Side-chain changes in a nanobody designed against a Sel1 repeat protein

The target was a Sel1 repeat family protein from Parvularcula, possibly a single domain of it: MSIETRIEEILSAERVPSADEMYRMGIEASTGVEGGGVDLVAAHKWFNLAALQGNEEAMFYRRQITEEMDSRQVAAAQRDAREWLRKHRPAVTPAA

The starting binder was a 112-residue nanobody: EVQLVESGGGLVQAGGSLRLSCVASGIYENMPHMAWYRQPPGNERDWVATIMRRITFFADSVKGRFTVSRDNAKNTLYLQMNSLEPEDTATYYCWDKKAKIWGQGTLVTVSS

In silico complex, binder last:
Amino acid sequence: MSIETRIEEILSAERVPSADEMYRMGIEASTGVEGGGVDLVAAHKWFNLAALQGNEEAMFYRRQITEEMDSRQVAAAQRDAREWLRKHRPAVTPAA
Amino acid sequence: EVQLVESGGGLVQAGGSLRLSCVASGIYENMPHMAWYRQPPGNERDWVATIMRRITFFADSVKGRFTVSRDNAKNTLYLQMNSLEPEDTATYYCWDKKAKIWGQGTLVTVSS
């Protein structure tokens, strides 16, 4: 069973992915691996979430793909990441 | 019509290096999205690396050991494989995301 297949199974079961799993979801969204289309908004969201959990490679790729996105796409990705955190974390995100 | 032909595979000792080539026939206007996959014996095809414009992505298992490059004058995509391990043994395929075509593959065997 491939890593990509495992990630799809986790999403099906509505489990919270680890930082590494979020990173791999960002890679899949960036590359369209396994026949999916490229979706940089989703990729940015997953890289952002993975980076918040300490994945340093996700920080790198978030910066790289941002250069290929317009400001509306980046804003959408940031909103999607905030919404994901609200739904899947029991505590509010630290504000400052 | 685009066709992809891989070459450069062979038998190599663990720790060695190989460079694979994927030559595209036809016109590659803005070949923005190419990938390498591999199929180990008796297993499913696994993603190895992608080049998207100027960003390169790698599977965790090959990160730091493999690099991807392109020579647009020759319509050729390269996969440089260093520090090869027996688990890198596979038939390697080039994939063009836009044209949705695969090459025929080139076999890499890494002996311990």
């Amino acid at each position: 069973m491939s890593i990509e297949t495992r990630i799809e199974e986790i999403l099906s079961a509505e489990r919270v992915p680890s930082a590494d799993e979020m990173y791999r979801m960002g890679i899949e969204a960036s590359t369209g691996v396994e026949g999916g289309g490229v979706d940089l908004v989703a990729a940015h969201k997953w890289f952002n979430l993975a980076a918040l959990q300490g994945n340093e490679e996700a920080m790198f790729y978030r910066r790289q793909i941002t250069e290929e996105m317009d400001s509306r796409q980046v804003a959408a990705a940031q909103r999607d990441a905030r919404e994901w955190l609200r739904k899947h974390r029991p505590a509010v995100t630290p504000a400052a | 019509e685009v066709q992809l032909v891989e070459s450069g595979g062979g038998l190599v000792q663990a720790g060695g290096s190989l460079r694979l080539s994927c030559v595209a026939s036809g016109i590659y206007e803005n070949m923005p999205h190419m990938a390498w996959y591999r199929q180990p014996p008796g297993n499913e095809r696994d993603w190895v690396a992608t080049i998207m414009r100027r960003i390169t992505f790698f599977a965790d298992s090959v990160k730091g050991r493999f690099t991807v490059s392109r020579d647009n004058a020759k319509n050729t995509l390269y996969l440089q494989m260093n520090s090869l391990e027996p688990e890198d043994t596979a038939t390697y395929y080039c994939w063009d995301k836009k044209a949705k075509i695969w090459g025929q593959g080139t076999l890499v065997t890494v002996s311990s």

The site lay largely on target helices, which presented Ile27, Ser30, Thr31, Leu40, Tyr61, Gln64 and Ile65 along with the charged Arg24, Glu57 and Glu68. A glycine-rich target loop added Gly32, Val33, Gly36 and Val38. The nanobody met this surface with CDR2, parts of its framework and a few other loop residues.

All structures and binding effects described here were computed, so however plausible, they remain unmeasured predictions. Residues are numbered sequentially along each chain, without an antibody numbering scheme. Each mutant was compared with the template, meaning the best design up to that point.

The first change, T56L in CDR2, was predicted to boost binding. The binder's Thr56 had made a backbone hydrogen bond to target Tyr61, and Leu56 kept it. With no new contact to explain the gain, leucine may have acted indirectly, by supporting the shape of the loop. This mutant became the template.

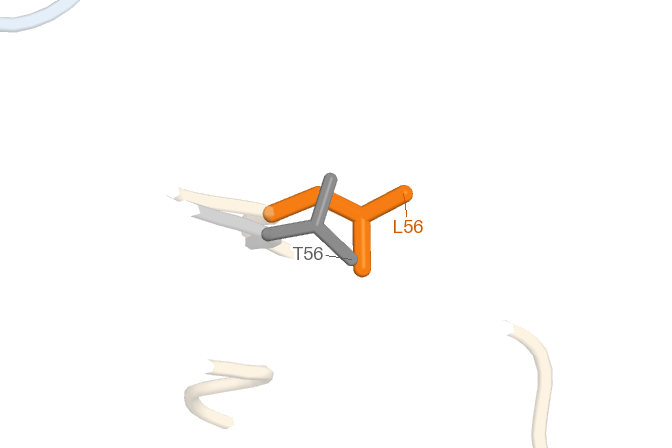
The T56L change, with the old side chain in gray and the new one in orange; target residues are blue in these close-ups, but none is near enough to appear here. Only one of the repeated predictions is pictured each time, with dashes for its possible hydrogen bonds; only those that persist from model to model count as bonds in the text.

At the neighboring CDR2 position, F57L was predicted to diminish binding sharply. The binder's Phe57 had nestled against target Ile27, Ser30, Thr31 and Tyr61, whereas the mutant could not be placed reliably on the target. Leucine is also hydrophobic, but it probably lacked the broad, flat surface needed to span these residues.

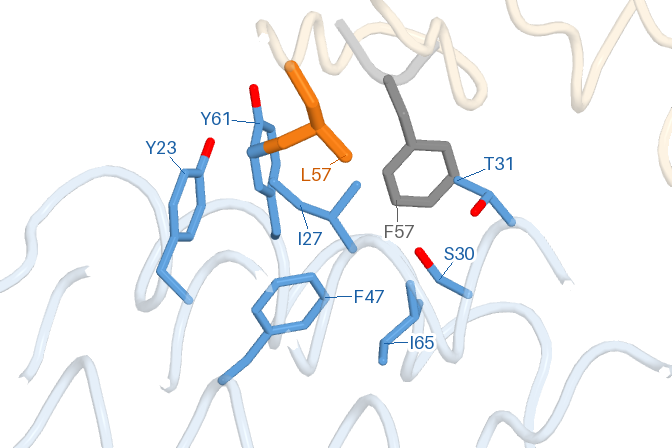
The F57L change among target residues including Ile27, Ser30, Thr31 and Tyr61.

With L56V, predicted binding diminished. The backbone hydrogen bond from this CDR2 residue to target Tyr61 survived, so the contacts again gave no explanation. Valine, like the original threonine, is shorter than leucine and branches next to the backbone, which may have suited the loop less well.

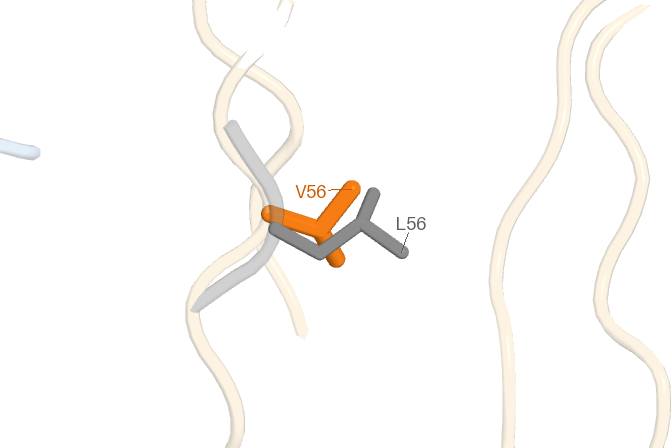
The L56V change, with no target residue near enough to draw.

The CDR2 mutant T50N was predicted to diminish binding greatly. The binder's Thr50 had rested against target Thr31, and with asparagine no dependable model of the complex emerged. A longer, more polar amide may have fitted poorly where threonine offered a compact shape and a methyl group.

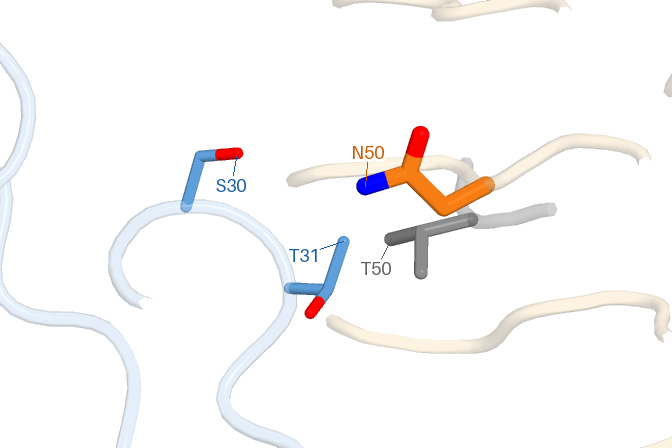
The T50N change beside target Ser30 and Thr31.

T50G, at the same position, was also predicted to diminish binding greatly. Glycine left no side chain to meet target Thr31, and the binding arrangement became uncertain. Since both a larger and a smaller residue fared badly, the position appeared to need a close fit.

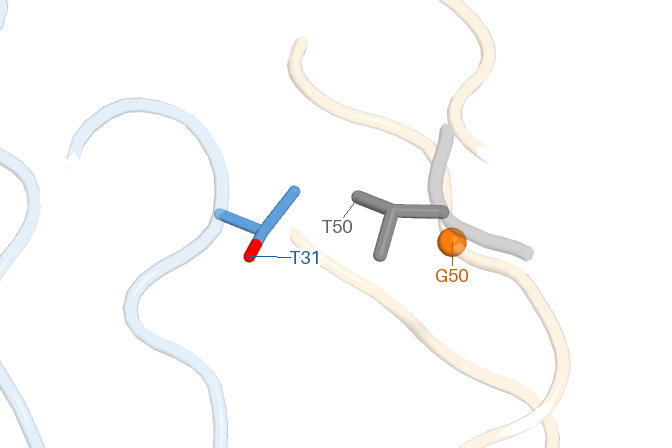
The T50G change beside target Thr31.

For L56S in CDR2, the prediction was severely diminished binding. No trustworthy complex was obtained, so the fate of the backbone bond to target Tyr61 was unknown. Serine is small and polar, and the series of serine, threonine, valine and leucine suggested that nonpolar bulk helped here even without a direct side-chain contact.

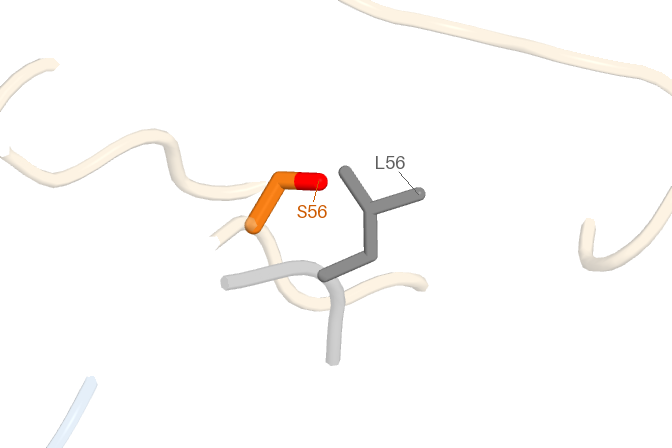
The L56S change, with no target residue in range.

The double CDR2 mutant L56R + F57I was predicted to diminish binding by a wide margin. It put a charge on the residue whose backbone had bonded to target Tyr61, and removed the ring that had covered target Ile27, Ser30, Thr31 and Tyr61. Its position on the target was unresolved. Both sites had already proved sensitive, so neither change could be blamed alone.

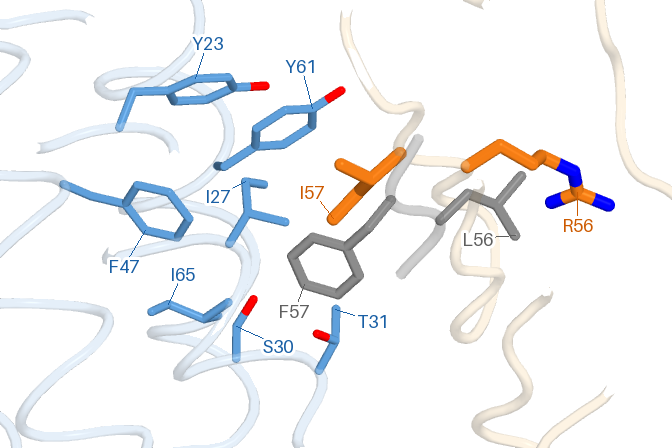
The L56R + F57I changes, with target residues including Ile27, Ser30, Thr31 and Tyr61.

I55N, also in CDR2, was predicted to diminish binding heavily. The binder's Ile55 had lain against target Tyr61, Gln64 and Ile65, and the asparagine mutant gave no convincing bound structure. An amide gives up hydrogen bonds to water when buried, and it was probably a poor partner for this largely nonpolar patch.

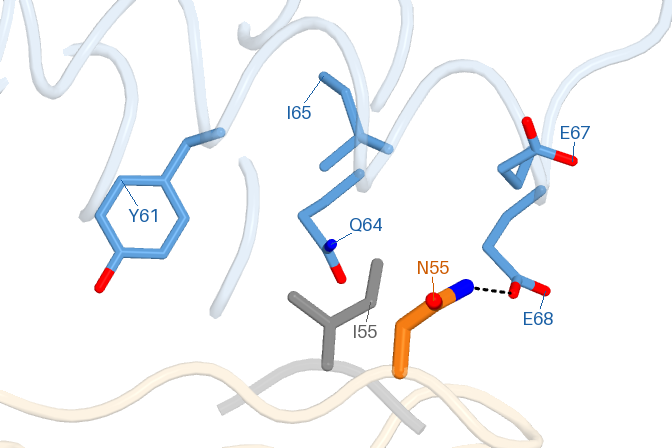
The I55N change near target Tyr61, Gln64, Ile65, Glu67 and Glu68.

The CDR2 change M52R was predicted to boost binding greatly. The binder's Met52 had simply leaned on target Leu40. Arg52 instead lay against target Val38, formed a salt bridge with target Glu68 and donated a hydrogen bond to the backbone of target Ser30. Arginine combines a hydrocarbon stem with a charged tip bearing several hydrogen-bond donors, which likely let it serve all these partners at once. The mutant, still carrying T56L, became the template.

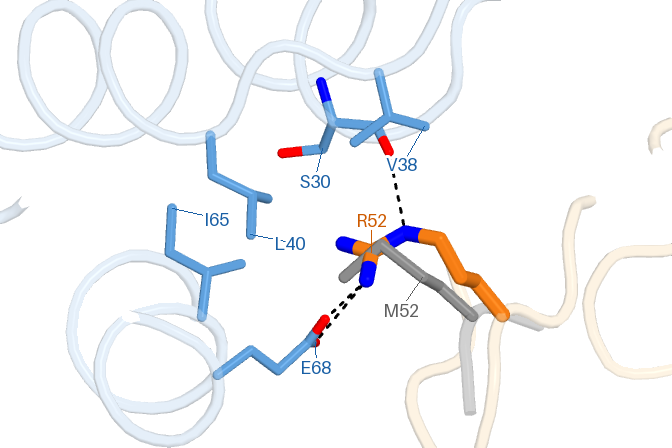
The M52R change among target Ser30, Val38, Leu40, Ile65 and Glu68.

In CDR3, K98D left predicted binding essentially unchanged. Neither lysine nor aspartate made a lasting contact with the target, which probably explained why even a charge reversal was tolerated. The change was not kept.

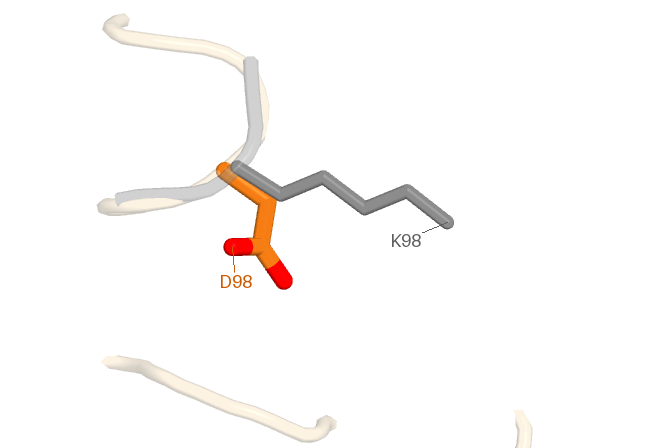
The K98D change, with no target residue close by.

Back in CDR2, I55F was predicted to diminish binding markedly. Phe55 kept the contact with target Gln64 but traded target Tyr61 and Ile65 for Glu67 and Glu68. The wider interface shifted too. The binder's Trp47 moved from target Val33 to Thr31, its Leu56 gained a backbone bond to target Gln64, and its Phe57 reached target Ile65. Meanwhile, binder His33 and Arg52 stopped resting against target Thr31 and Val38, respectively. The ring was probably too bulky for isoleucine's niche, so position 55 seemed to require the right shape as well as hydrophobicity.

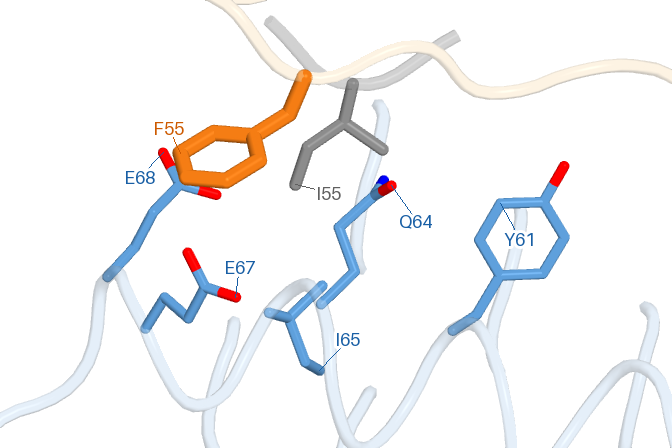
The I55F change near target Tyr61, Gln64, Ile65, Glu67 and Glu68.

H33R + R53H, pairing CDR1 and CDR2 changes, was predicted to diminish binding steeply. The binder's His33 had sat against target Thr31 and hydrogen-bonded to its backbone, while Arg33 only grazed target Val38. The binder's Arg53 had lain along target Glu68, but the shorter His53 scarcely reached it. Binder Arg52 also lost target Val38, although binder Trp47 gained target Thr31. Either change could have caused the decline.

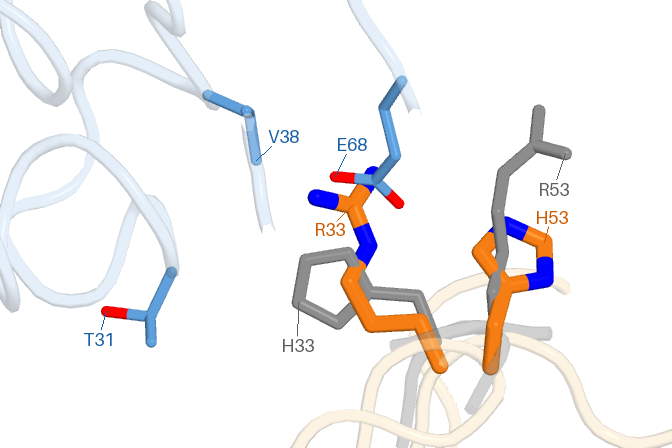
The H33R + R53H changes, with target Thr31, Val38 and Glu68.

The CDR1 pair N30D + P32D was predicted to boost binding. Neither binder position touched the target consistently, before or after, but Lys97 in CDR3 newly settled against target Gly32. The aspartates may have altered the conformation or electrostatics of the binder's loops, though the contacts established neither a mechanism nor which change mattered. Both were carried into the new template.

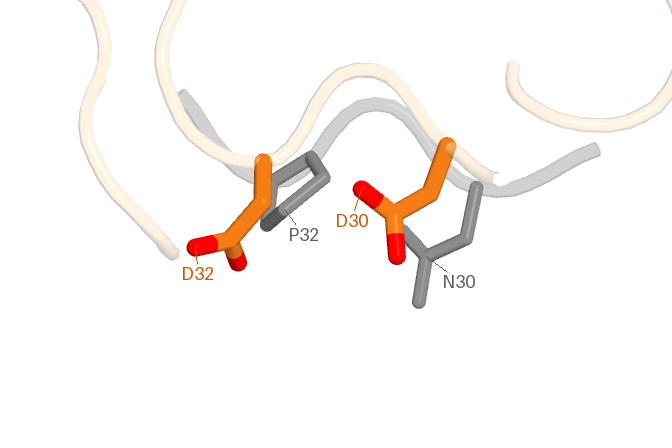
The N30D + P32D changes, with no target residue near enough to show.

When R52F was tried in CDR2, predicted binding diminished drastically. Phe52 touched target Val38 and Leu40 but could form neither the salt bridge to target Glu68 nor the hydrogen bond to target Ser30. The framework's Lys63 also drew back from target Glu57. Like the original methionine, phenylalanine offered only nonpolar contact, which apparently could not replace arginine's polar bonds.

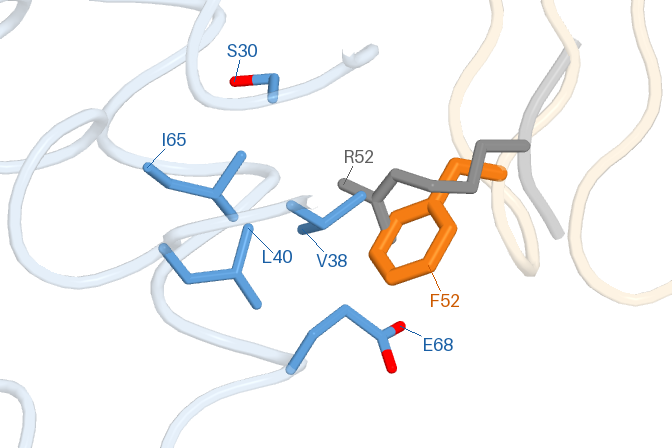
The R52F change among target Ser30, Val38, Leu40, Ile65 and Glu68.

The CDR3 mutant K97N was predicted to bind about as well as the template. The binder's Lys97 had touched target Gly32 and hydrogen-bonded to the backbone of target Gly32 and Gly36, whereas Asn97 made no persistent contact. Those bonds therefore seemed dispensable, perhaps because water can satisfy an exposed loop just as well. The template kept lysine.

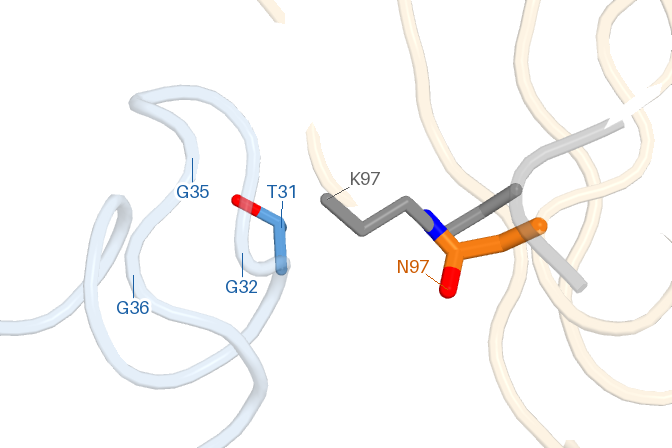
The K97N change near target Thr31, Gly32, Gly35 and Gly36.

K97I, at the same site, was predicted to diminish binding substantially. Isoleucine also gave up the target's glycine loop, but the asparagine mutant showed that this loss alone was an unlikely cause. Here binder His33 additionally ceased to rest against target Thr31, while binder Ile55 picked up target Glu68. A branched, nonpolar residue may have disturbed the neighboring loops in a way that the polar ones did not.

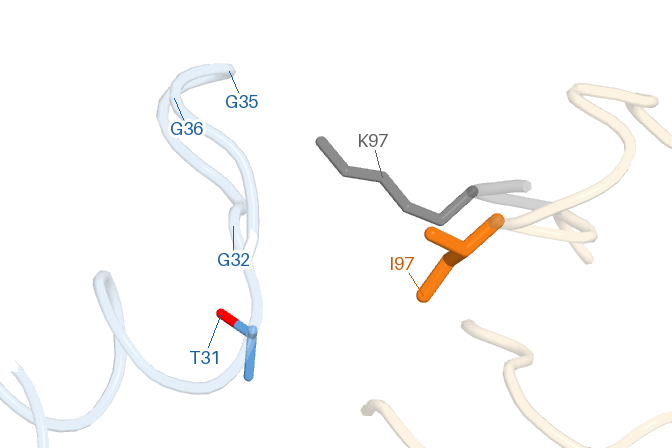
The K97I change near target Thr31, Gly32, Gly35 and Gly36.

The CDR2 change R52K was predicted to diminish binding greatly. Lys52 retained the contact with target Val38 and the salt bridge to target Glu68, but lacked the hydrogen bond to the backbone of target Ser30. Positive charge was thus not enough. Of the residues tried here, only arginine linked Ser30 and Glu68, probably because its broad guanidinium group could donate bonds in several directions.

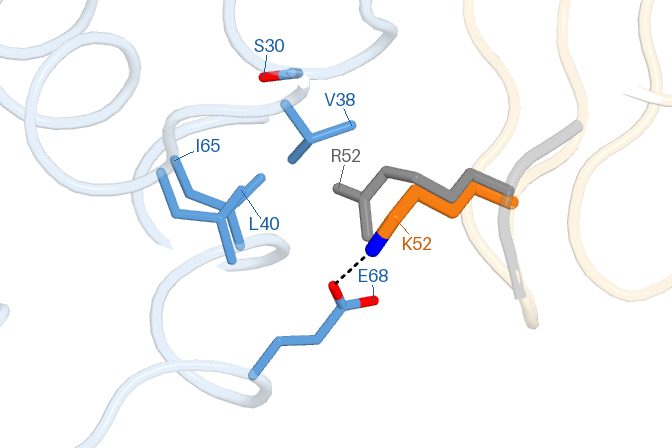
The R52K change among target Ser30, Val38, Leu40, Ile65 and Glu68.

M31L + A99R, in CDR1 and CDR3 respectively, had no appreciable effect on predicted binding. Both binder positions stayed out of regular contact with the target, so the new side chains presumably had little to act on. Neither was adopted.

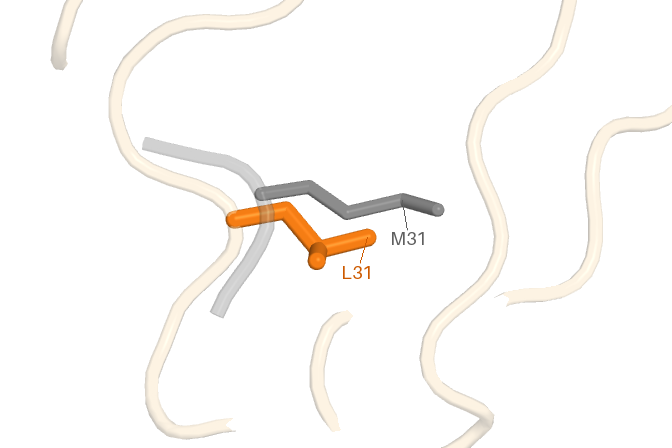
The M31L change, with no target residue within reach.

For M31L + R53K, predicted binding was also about level with the template. The binder's Leu31 again made no stable contact. In CDR2, Lys53 still lay against target Glu68 but did not keep the salt bridge made by Arg53. That bridge appeared less important than arginine's bonds at position 52, although the paired change made this inference tentative. The template was retained.

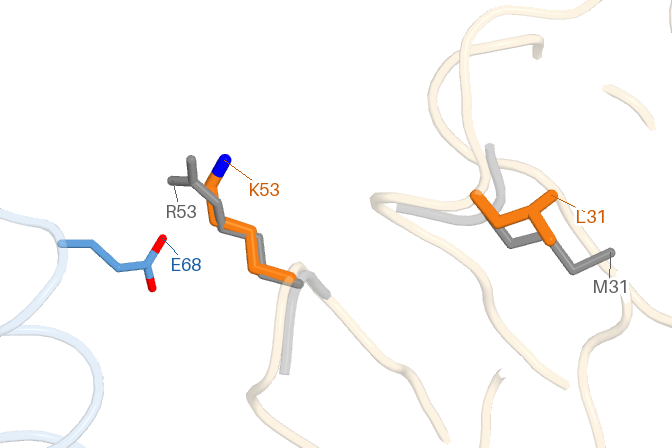
The M31L + R53K changes, with target Glu68.

The best design overall carried N30D + P32D + M52R + T56L. Its interface was modelled with confidence, and it was predicted to bind far better than the starting nanobody. Its sequence was: EVQLVESGGGLVQAGGSLRLSCVASGIYEDMDHMAWYRQPPGNERDWVATIRRRILFFADSVKGRFTVSRDNAKNTLYLQMNSLEPEDTATYYCWDKKAKIWGQGTLVTVSS

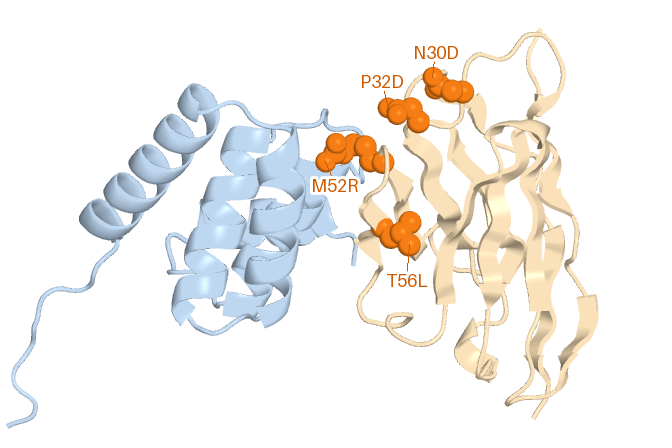
The final complex, with the target in pale blue, the binder in pale orange and the side chains that differ from the start as orange spheres.

Taken together, the predictions favored a closely fitted CDR2. They called for an aromatic ring at binder position 57 over target Ile27, Ser30, Thr31 and Tyr61, isoleucine at 55 against target Tyr61, Gln64 and Ile65, and a compact threonine at 50 against target Thr31. At binder position 52 they specifically favored arginine, joining the target's Ser30 backbone to Glu68 while lying against Val38. Leucine was preferred at binder position 56, and aspartates at 30 and 32 helped as a pair, apparently indirectly in both cases.

Around this core, the binder's His33 held target Thr31, and a long basic residue at 53 lay along target Glu68. In the framework, Trp47 covered target Ile3, Ile27 and Val33, while Asp60 and Lys63 paired with target Arg24 and Glu57, though these framework residues were never varied. Binder positions 31, 98 and 99 tolerated the changes tried, and 97 accepted either lysine or asparagine. The predictions argued against replacing the binder's ring at 57 with an aliphatic chain, putting a polar or bulkier residue at 55, resizing 50, shortening 56, placing isoleucine at 97, or treating lysine as a substitute for arginine at 52.